# Fitting a helical minibinder to a SKP1-like protein

The surface this binder covers is a largely helical patch on a SKP1-like protein from asterids, with aromatic and aliphatic side chains bordered by polar and charged ones. The binder, an 87-residue miniprotein, lays its first and third helices across it.

Target sequence: MITLKSSDNEIFEVEKVVAIESQKIKQMIEDDWTKTTIPLSDIPSKILVKVIEYCKKHVESSKAGVANKDVEDDLKSFDAHFLKVHDTTLFHLVFAANYLNIKSLLDLTLKQAAEILRRRRLEEFREIYEHLE

Starting binder sequence: RRAFVRSLIEIFRKLVEALPRELGVPDSEEIRRIAREFSERMRSRSENDEDDRDDMMREFFEGLIEVVEIMEEEPRRRRRRRRRRDR

This is the structural model for those sequences.
């Protein structure tokens, strides 16, 4: 089990196989194998919960076998539902995925971010930006 | 913080690279220039230690919107130019 600590000091315990979906966390563990708590000072707990949900689902699906059509369809449904968030949350997830170096999450969220940028003007982004903090 | 600036530059570049593919529009030199200029401005700010995170986030979104506007304008410019030539 790996302990993750959010920027607002919430504690999350996750299996190591889930945590190392993040290449950043994987590297931190490899750099100090005695480390049991990984501080994530730039990721709020509300965002970290969603990142962990994503990683857990994708690890679970990988174990079940990606060639299974039912598993593939379930994962597609999960990803589609996962993206149904406020635009503010979506951009938080982009930054979190990039910081944590989670390629699949970054690709998924960047695709959605492109759609948001297509729809919005700068004034609308001020609202999003101000709510990021 | 250097990690924040690094994240901004990386995300900006990745979004600029993904947008033509996701939106179905051609890439352009203008867009690549904007990405290079953004990267240079953010690196310069990091070296000065006086930069406000809010100002960097504003420039981030302003730059992305400029890129989207160029992408939407290129097809319209080409259609308008063809119509003028056909007159």
């Amino acid at each position: 089990m790996i302990t993750l600590k959010s920027s607002d000091n919430e504690i999350f315990e996750v299996e190591k196989v889930v945590a190392i979906e993040s290449q950043k966390i994987k590297q931190m563990i490899e750099d100090d194998w005695t480390k049991t708590t990984i501080p994530l000072s730039d990721i709020p707990s509300k965002i970290l919960v969603k990142v962990i949900e994503y990683c857990k689902k994708h690890v679970e699906s990988s174990k079940a076998g990606v060639a299974n059509k039912d598993v593939e369809d379930d994962l597609k449904s999960f990803d589609a539902h996962f993206l149904k968030v406020h635009d503010t949350t979506l951009f938080h997830l982009v930054f979190a995925a990039n910081y944590l170096n989670i390629k699949s999450l970054l690709d998924l969220t960047l695709k959605q971010a492109a759609e948001i940028l297509r729809r919005r003007r700068l004034e609308e982004f001020r609202e999003i930006y101000e709510h990021l903090e | 913080r250097r990690a924040f600036v690094r994240s901004l530059i990386e995300i900006f570049r990745k979004l600029v690279e993904a947008l033509p593919r996701e939106l179905g529009v051609p890439d352009s030199e203008e867009i690549r220039r904007i990405a290079r200029e953004f990267s240079e401005r953010m690196r310069s700010r990091s070296e000065n230690d006086e930069d406000d995170r809010d100002d960097m986030m504003r420039e981030f979104f302003e730059g992305l919107i400029e890129v989207v506007e160029i992408m939407e304008e290129e097809p319209r410019r080409r259609r308008r130019r063809r119509r003028r030539r056909d007159r």

Every structure and outcome here is computed, and none of the effects on binding has been checked by experiment. Each mutant edits the binder and is compared with the parent, meaning the best design so far.

## 1. Position 19

The predicted affinity conferred by serine in place of Leu19 trails that of the parent. In the parent, this first-helix leucine rests against the target's Ala114, while the mutant cannot be placed reliably on the target. Serine is short and polar, so it probably gives up useful nonpolar contact. Leucine stays.

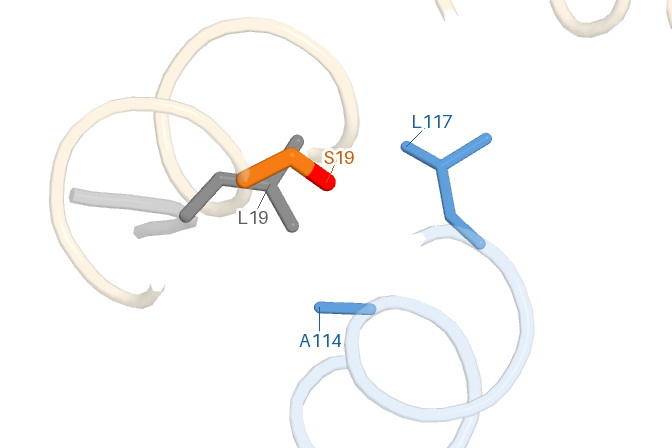
Serine in place of Leu19 near Ala114 and Leu117, with the old side chain gray, the new one orange and target residues blue. In every panel, a dashed line is a polar contact in that particular model; the text follows the consensus of the predictions, so the two can differ.

## 2. Positions 11, 61 and 72

Predicted affinity after phenylalanine in place of Ile11, leucine in place of Phe61 and phenylalanine in place of Glu72 stands below the parent's. Ile11, on the first helix, normally meets the target's Val94, Phe95 and Asn98. On the third, Phe61 sits among target residues Phe91, Phe125 and Tyr129, and Glu72 grazes Arg118. No dependable bound structure emerges. Crowding at 11 or losing the ring at 61 could be responsible, but the edits cannot be separated.

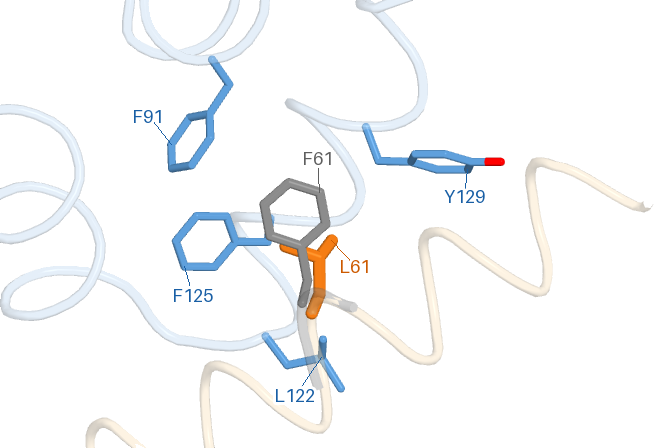
Leucine in place of Phe61, laid onto the parent's pose, with target Phe91, Phe125 and Tyr129.

## 3. Positions 10 and 14

Tyrosines in place of Glu10 and Lys14: a probable wash for modelled binding. Both original first-helix residues hydrogen-bond to the target's Asn98, and Lys14 also leans on its Leu106. Those bonds disappear and the binder shifts. Tyr10 only brushes the target, Tyr14 lies against target Leu110, and the binder's Leu19 reaches target Leu117. New nonpolar contact may offset the lost bonds. The parent is unchanged.

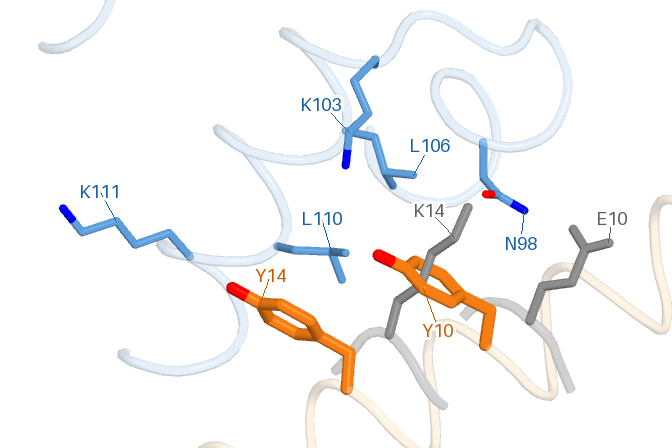
Tyrosines in place of Glu10 and Lys14, with target Asn98, Leu106 and Leu110.

## 4. Positions 61 and 72

The computed affinity conferred by histidine in place of Phe61 and asparagine in place of Glu72 falls short of the parent's. The mutant's placement is too uncertain to read contacts from. Histidine keeps a ring, but a smaller, more polar one, which plausibly suits the target's aromatic cluster less well. Glu72 had little contact to lose, though its edit cannot be cleared. Neither is kept.

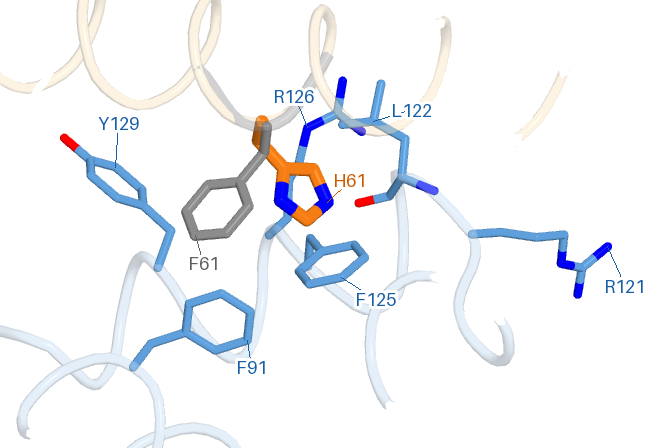
Histidine in place of Phe61, laid onto the parent's pose, with target Phe91, Phe125 and Tyr129.

## 5. Positions 3 and 48

Predicted affinity after arginines in place of Ala3 and Asn48 stands above the parent's. Ala3, near the start of the first helix, has no lasting target contact. Arg3 is long enough to hydrogen-bond to the target's Ser41 and Tyr99, lie along that tyrosine and form a salt bridge with Asp42. Position 48, in a loop, makes no steady contact with either side chain. Arg3 is therefore the likelier contributor, though it is not tested alone. Both edits carry forward.

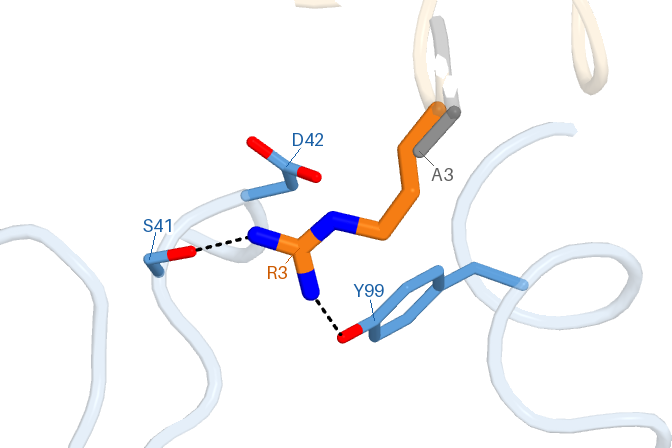
Arginine in place of Ala3, with target Ser41, Asp42 and Tyr99.

## 6. Positions 57, 61 and 62

Glutamate in place of Met57, with isoleucines in place of Phe61 and Glu62: a large predicted impairment. In the parent's third helix, Met57 touches the target's Phe95, Tyr129 and Leu132, Phe61 now includes target Ile128 among its neighbours, and Glu62 rests on target Leu122. The mutant finds no convincing fit. Putting a charge on a greasy surface while removing a nearby ring is a plausible cause. The parent stays.

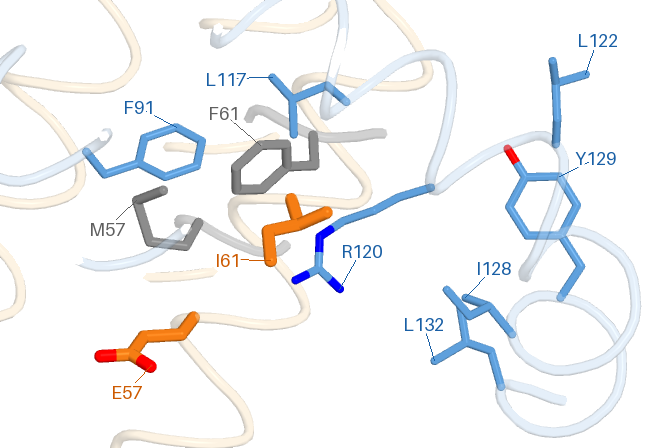
Isoleucine in place of Phe61 and glutamate in place of Met57, with target Phe91, Ile128, Tyr129 and Leu132.

## 7. Positions 19, 53 and 61

The predicted affinity conferred by phenylalanine in place of Leu19, serine in place of Arg53 and valine in place of Phe61 trails the parent's by a wide margin. Leu19 normally meets target Ala114, and Arg53, on the third helix, lies against target Glu133. Where the mutant would sit is unclear. Valine is probably too small for the space Phe61 fills, and it favors helices less, but the other edits may share the blame. All are dropped.

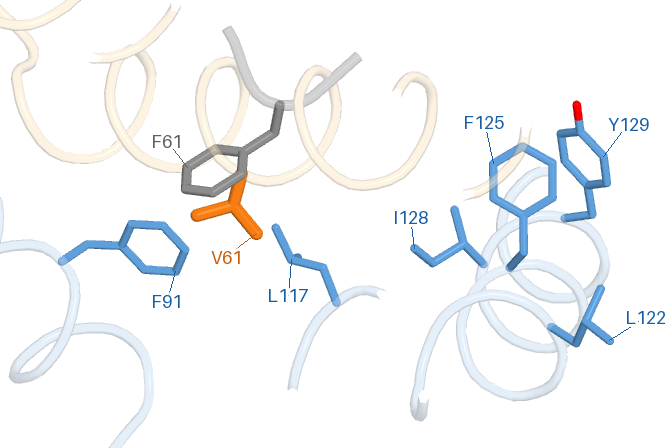
Valine in place of Phe61, with target Phe91, Phe125, Ile128 and Tyr129.

## 8. Position 10

Computed affinity after glutamine in place of Glu10 stands level with the parent's. Glutamine has similar reach and keeps the hydrogen bond to the target's Asn98. That partner is a neutral amide, so the negative charge appears dispensable. The parent retains glutamate.

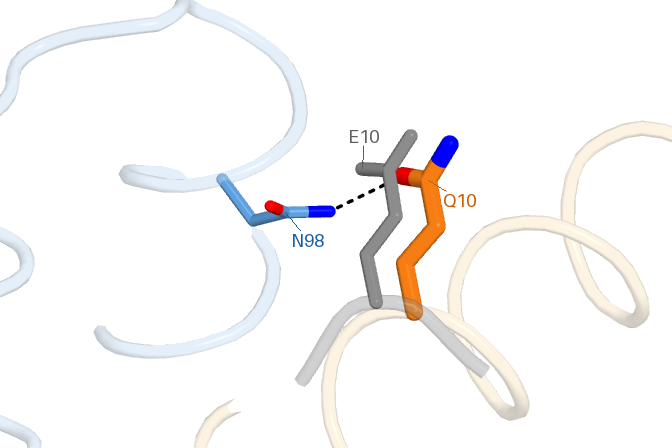
Glutamine in place of Glu10, beside target Asn98.

## 9. Position 61

Glutamate in place of Phe61: a severe impairment in modelled binding. The ring that sat among the target's Phe91, Phe125, Ile128 and Tyr129 is gone, and no trustworthy complex results. This time the loss belongs to position 61 alone. A carboxylate would have to shed water to enter that cluster, presumably with little in return. Phenylalanine stays.

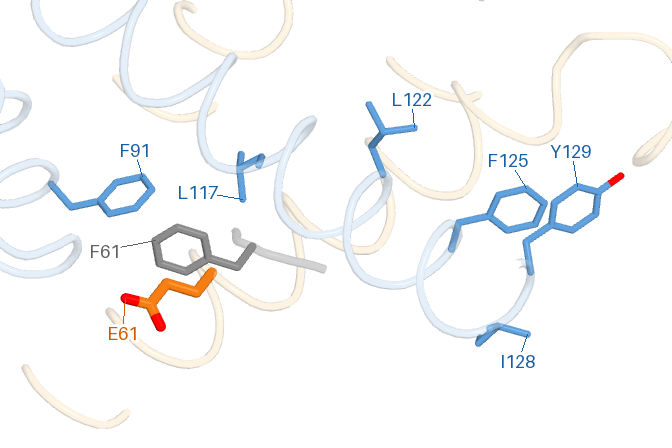
Glutamate in place of Phe61, with target Phe91, Phe125, Ile128 and Tyr129.

## 10. Positions 11 and 65

The predicted affinity conferred by valine in place of Ile11 and phenylalanine in place of Ile65 far exceeds the parent's. Val11 keeps the target's Phe95 and Asn98 but lets go of Val94. On the third helix, Ile65 touched target Leu122 and Phe125, whereas Phe65 lies against Arg121 and Leu122. The binder's Phe61 also gains target Leu132.

A broad ring can cover both a leucine and the nonpolar stem of an arginine, and the smaller valine may let the helices settle. Neither edit is isolated, so both go into the new parent with the credit unassigned.

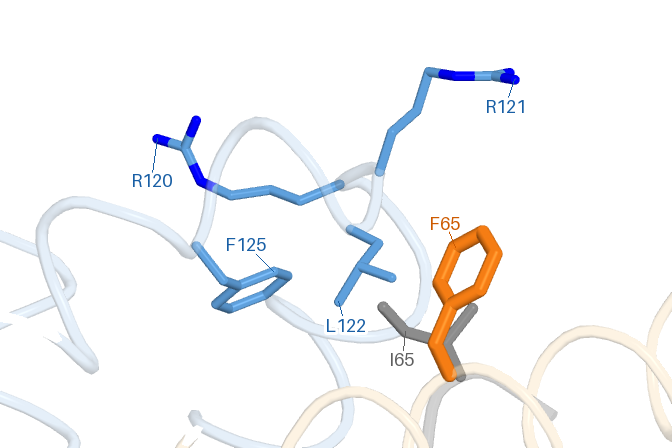
Phenylalanine in place of Ile65, with target Arg120, Arg121, Leu122 and Phe125.

## 11. Positions 7 and 10

Predicted affinity after valine in place of Ser7 and leucine in place of Glu10 stands far below the parent's. Ser7, on the first helix, normally touches target Phe95, and Glu10 hydrogen-bonds to target Asn98. The mutant has no reliable docking position. Leucine cannot make that bond, but mutant 3 lost it without a net penalty, so this is an incomplete explanation. Branched valine might crowd Phe95. Both edits are discarded.

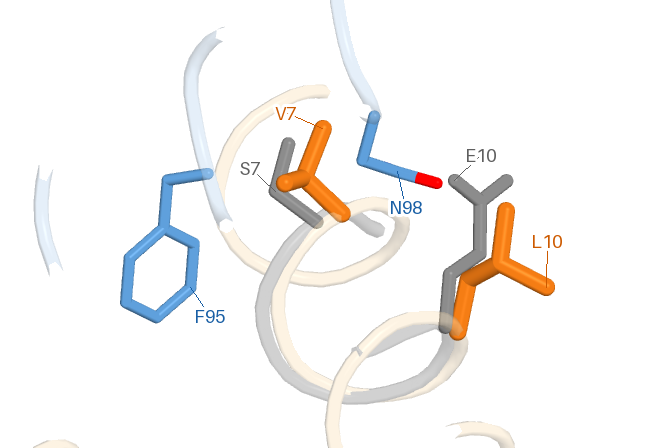
Valine in place of Ser7 and leucine in place of Glu10, with target Phe95 and Asn98.

## 12. Position 54

Arginine in place of Asp54: a probable wash in computed affinity. This third-helix aspartate only skims the target's Tyr129 and Glu130. Arginine might seem a good partner for that glutamate, but it forms no persistent contact, which may be why reversing the charge matters so little. Aspartate remains.

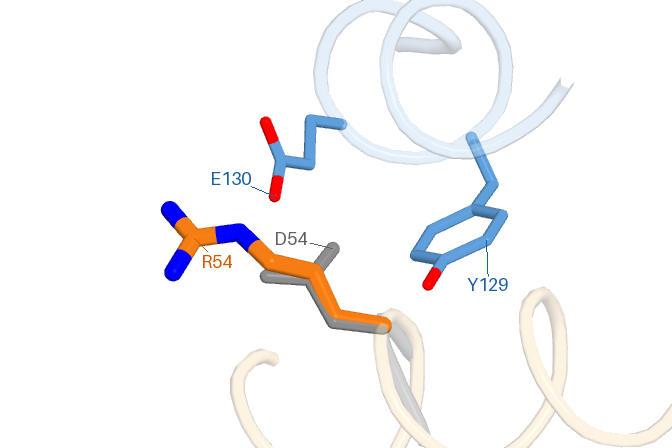
Arginine in place of Asp54, with target Tyr129 and Glu130.

## 13. Positions 23, 62 and 68

The predicted affinity conferred by serine in place of Leu23, arginine in place of Glu62 and isoleucine in place of Val68 roughly equals the parent's. On the first helix, Ser23 trades leucine's packing against target Arg118 for a hydrogen bond to it. On the third, Arg62 loosens the contact with target Leu122, while Ile68 meets target Leu117 as valine did. The binder's Phe61 gains that leucine too, and its Met57 loses target Tyr129. These exchanges may cancel, and none is kept.

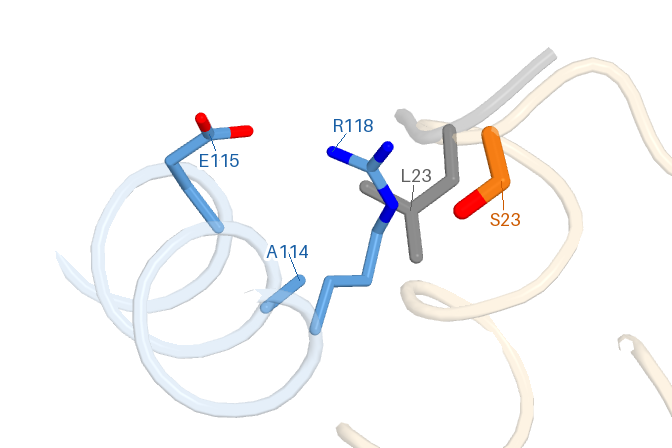
Serine in place of Leu23, with target Ala114, Glu115 and Arg118.

## 14. Position 23

Modelled affinity after phenylalanine in place of Leu23 stands above the parent's. Both side chains lie against the target's Arg118, but a flat aromatic face may suit arginine better, through broader packing or a cation–π interaction. The binder's Glu22 also gains a backbone hydrogen bond with Arg118, although its Met57 slips off target Tyr129. The gain belongs to this single edit, and Phe23 carries forward.

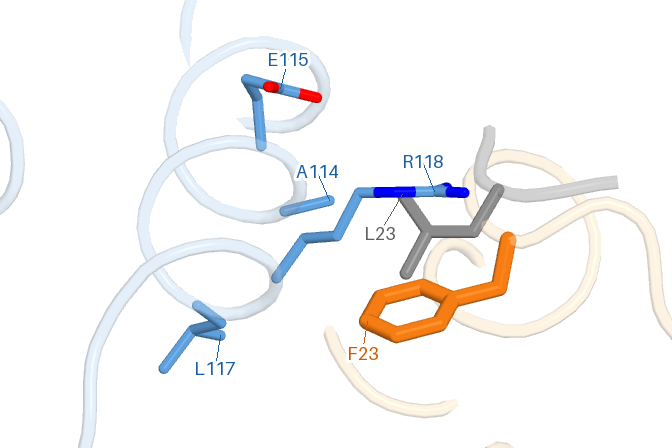
Phenylalanine in place of Leu23, with target Ala114, Leu117 and Arg118.

## 15. Positions 10, 54 and 71

Glutamine in place of Glu10, arginine in place of Asp54 and leucine in place of Met71: a probable improvement in predicted binding. Gln10 preserves the bond to target Asn98, and position 54 goes from grazing target Tyr129 to grazing Glu133. Position 71, on the third helix, has no steady target contact before or after. Elsewhere, binder Ser7 and Lys14 pick up target Phe95 and Leu110 respectively, and binder Glu22 exchanges packing against target Lys111 for a salt bridge.

The edited residues' own contacts do not explain the gain. Gln10 and Arg54 were each neutral in earlier parents, but that does not establish Leu71 as the cause. All three are kept.

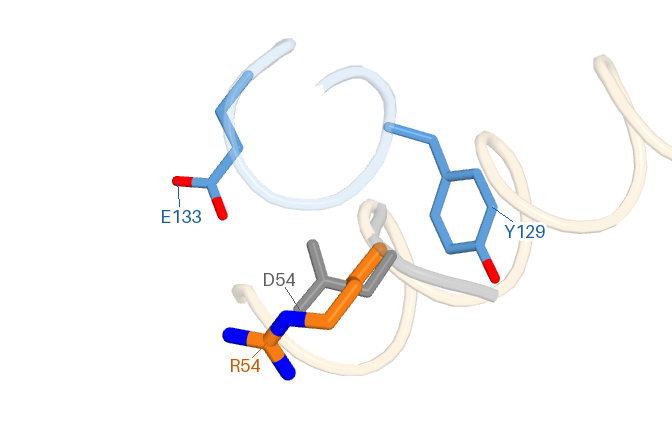
Arginine in place of Asp54, with target Tyr129 and Glu133.

## 16. Position 61

The computed affinity conferred by tyrosine in place of Phe61 about matches the parent's. Tyrosine keeps the contacts with the target's Phe91, Phe125, Ile128 and Tyr129. Meanwhile, binder Glu22 loses its salt bridge to target Lys111 and settles against Arg118. The site seems to want a six-membered aromatic ring and to tolerate a hydroxyl without rewarding it. Phe61 stays.

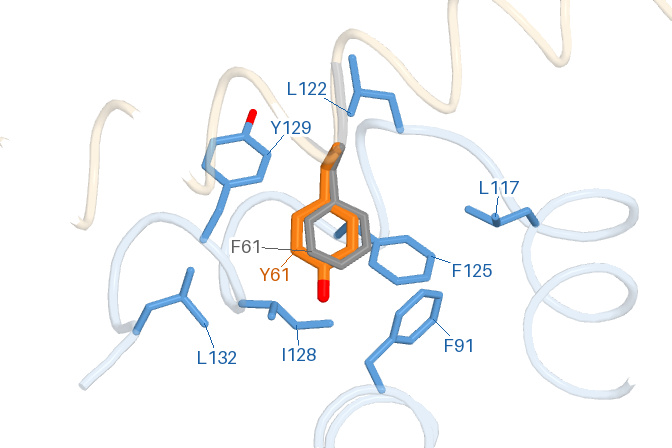
Tyrosine in place of Phe61, with target Phe91, Phe125, Ile128 and Tyr129.

## 17. Positions 15, 57 and 60

Predicted affinity after methionine in place of Leu15, phenylalanine in place of Met57 and tyrosine in place of Phe60 stands below the parent's. On the first helix, Met15 keeps target Leu110 and adds Ala113. On the third, Phe57 retains target Phe95, Tyr129 and Leu132, and Tyr60 retains Phe95. The losses lie elsewhere: binder Ser7, Val11 and Lys14 part from target Phe95, Val94 and Leu110 respectively, though binder Glu22 gains packing against target Lys111. Extra bulk may be nudging the first helix away. The parent is retained.

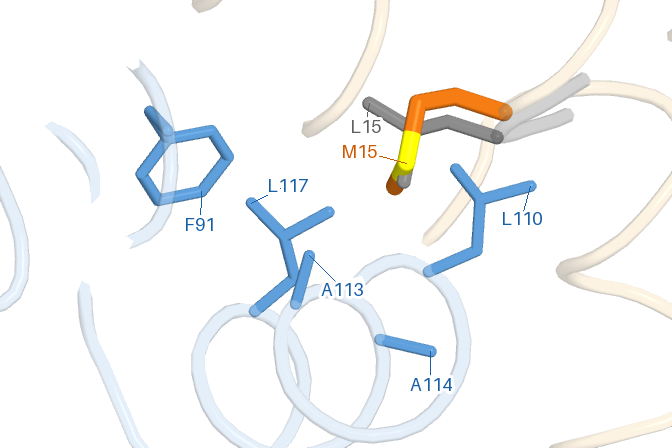
Methionine in place of Leu15, with target Leu110, Ala113 and Ala114.

## What this target wants from a binder

The best design is mutant 15, whose predicted binding is far better than the starting binder's and whose interface is modelled with confidence. It carries Arg3, Gln10, Val11, Phe23, Arg48, Arg54, Phe65 and Leu71.

Final binder sequence: RRRFVRSLIQVFRKLVEALPREFGVPDSEEIRRIAREFSERMRSRSERDEDDRRDMMREFFEGLFEVVEILEEEPRRRRRRRRRRDR

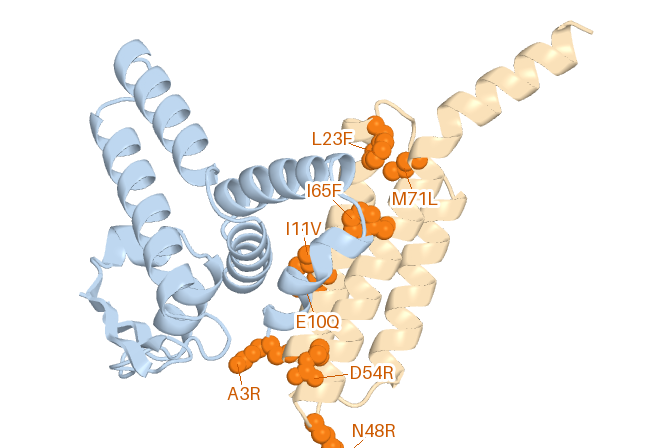
The final complex, with the target pale blue, the binder pale orange and side chains that differ from the start as orange spheres.

The predictions favor a hydrophobic core built around phenylalanine or tyrosine at binder position 61. Binder Leu8, Val11, Met57 and Phe60 cover the target's Phe95, while binder Leu15, Leu19, Leu64 and Val68 line the stretch from target Leu110 to Leu117. Several of these are supported by their contacts alone.

Around that core, the models favor phenylalanine at 23 against target Arg118 and, introduced together with Val11, phenylalanine at 65 beside target Arg121 and Leu122. They also favor arginine at 3, within reach of target Asp42. Glutamate and glutamine serve equally at 10 as partners for target Asn98.

The clearest things to avoid, by prediction, are glutamate at 61 and serine at 19. Every mutant with an aliphatic residue or histidine at 61 also loses ground, always alongside other edits. The same caution applies to valine at 7 with leucine at 10, and to combined edits that add bulk around the target's Phe95.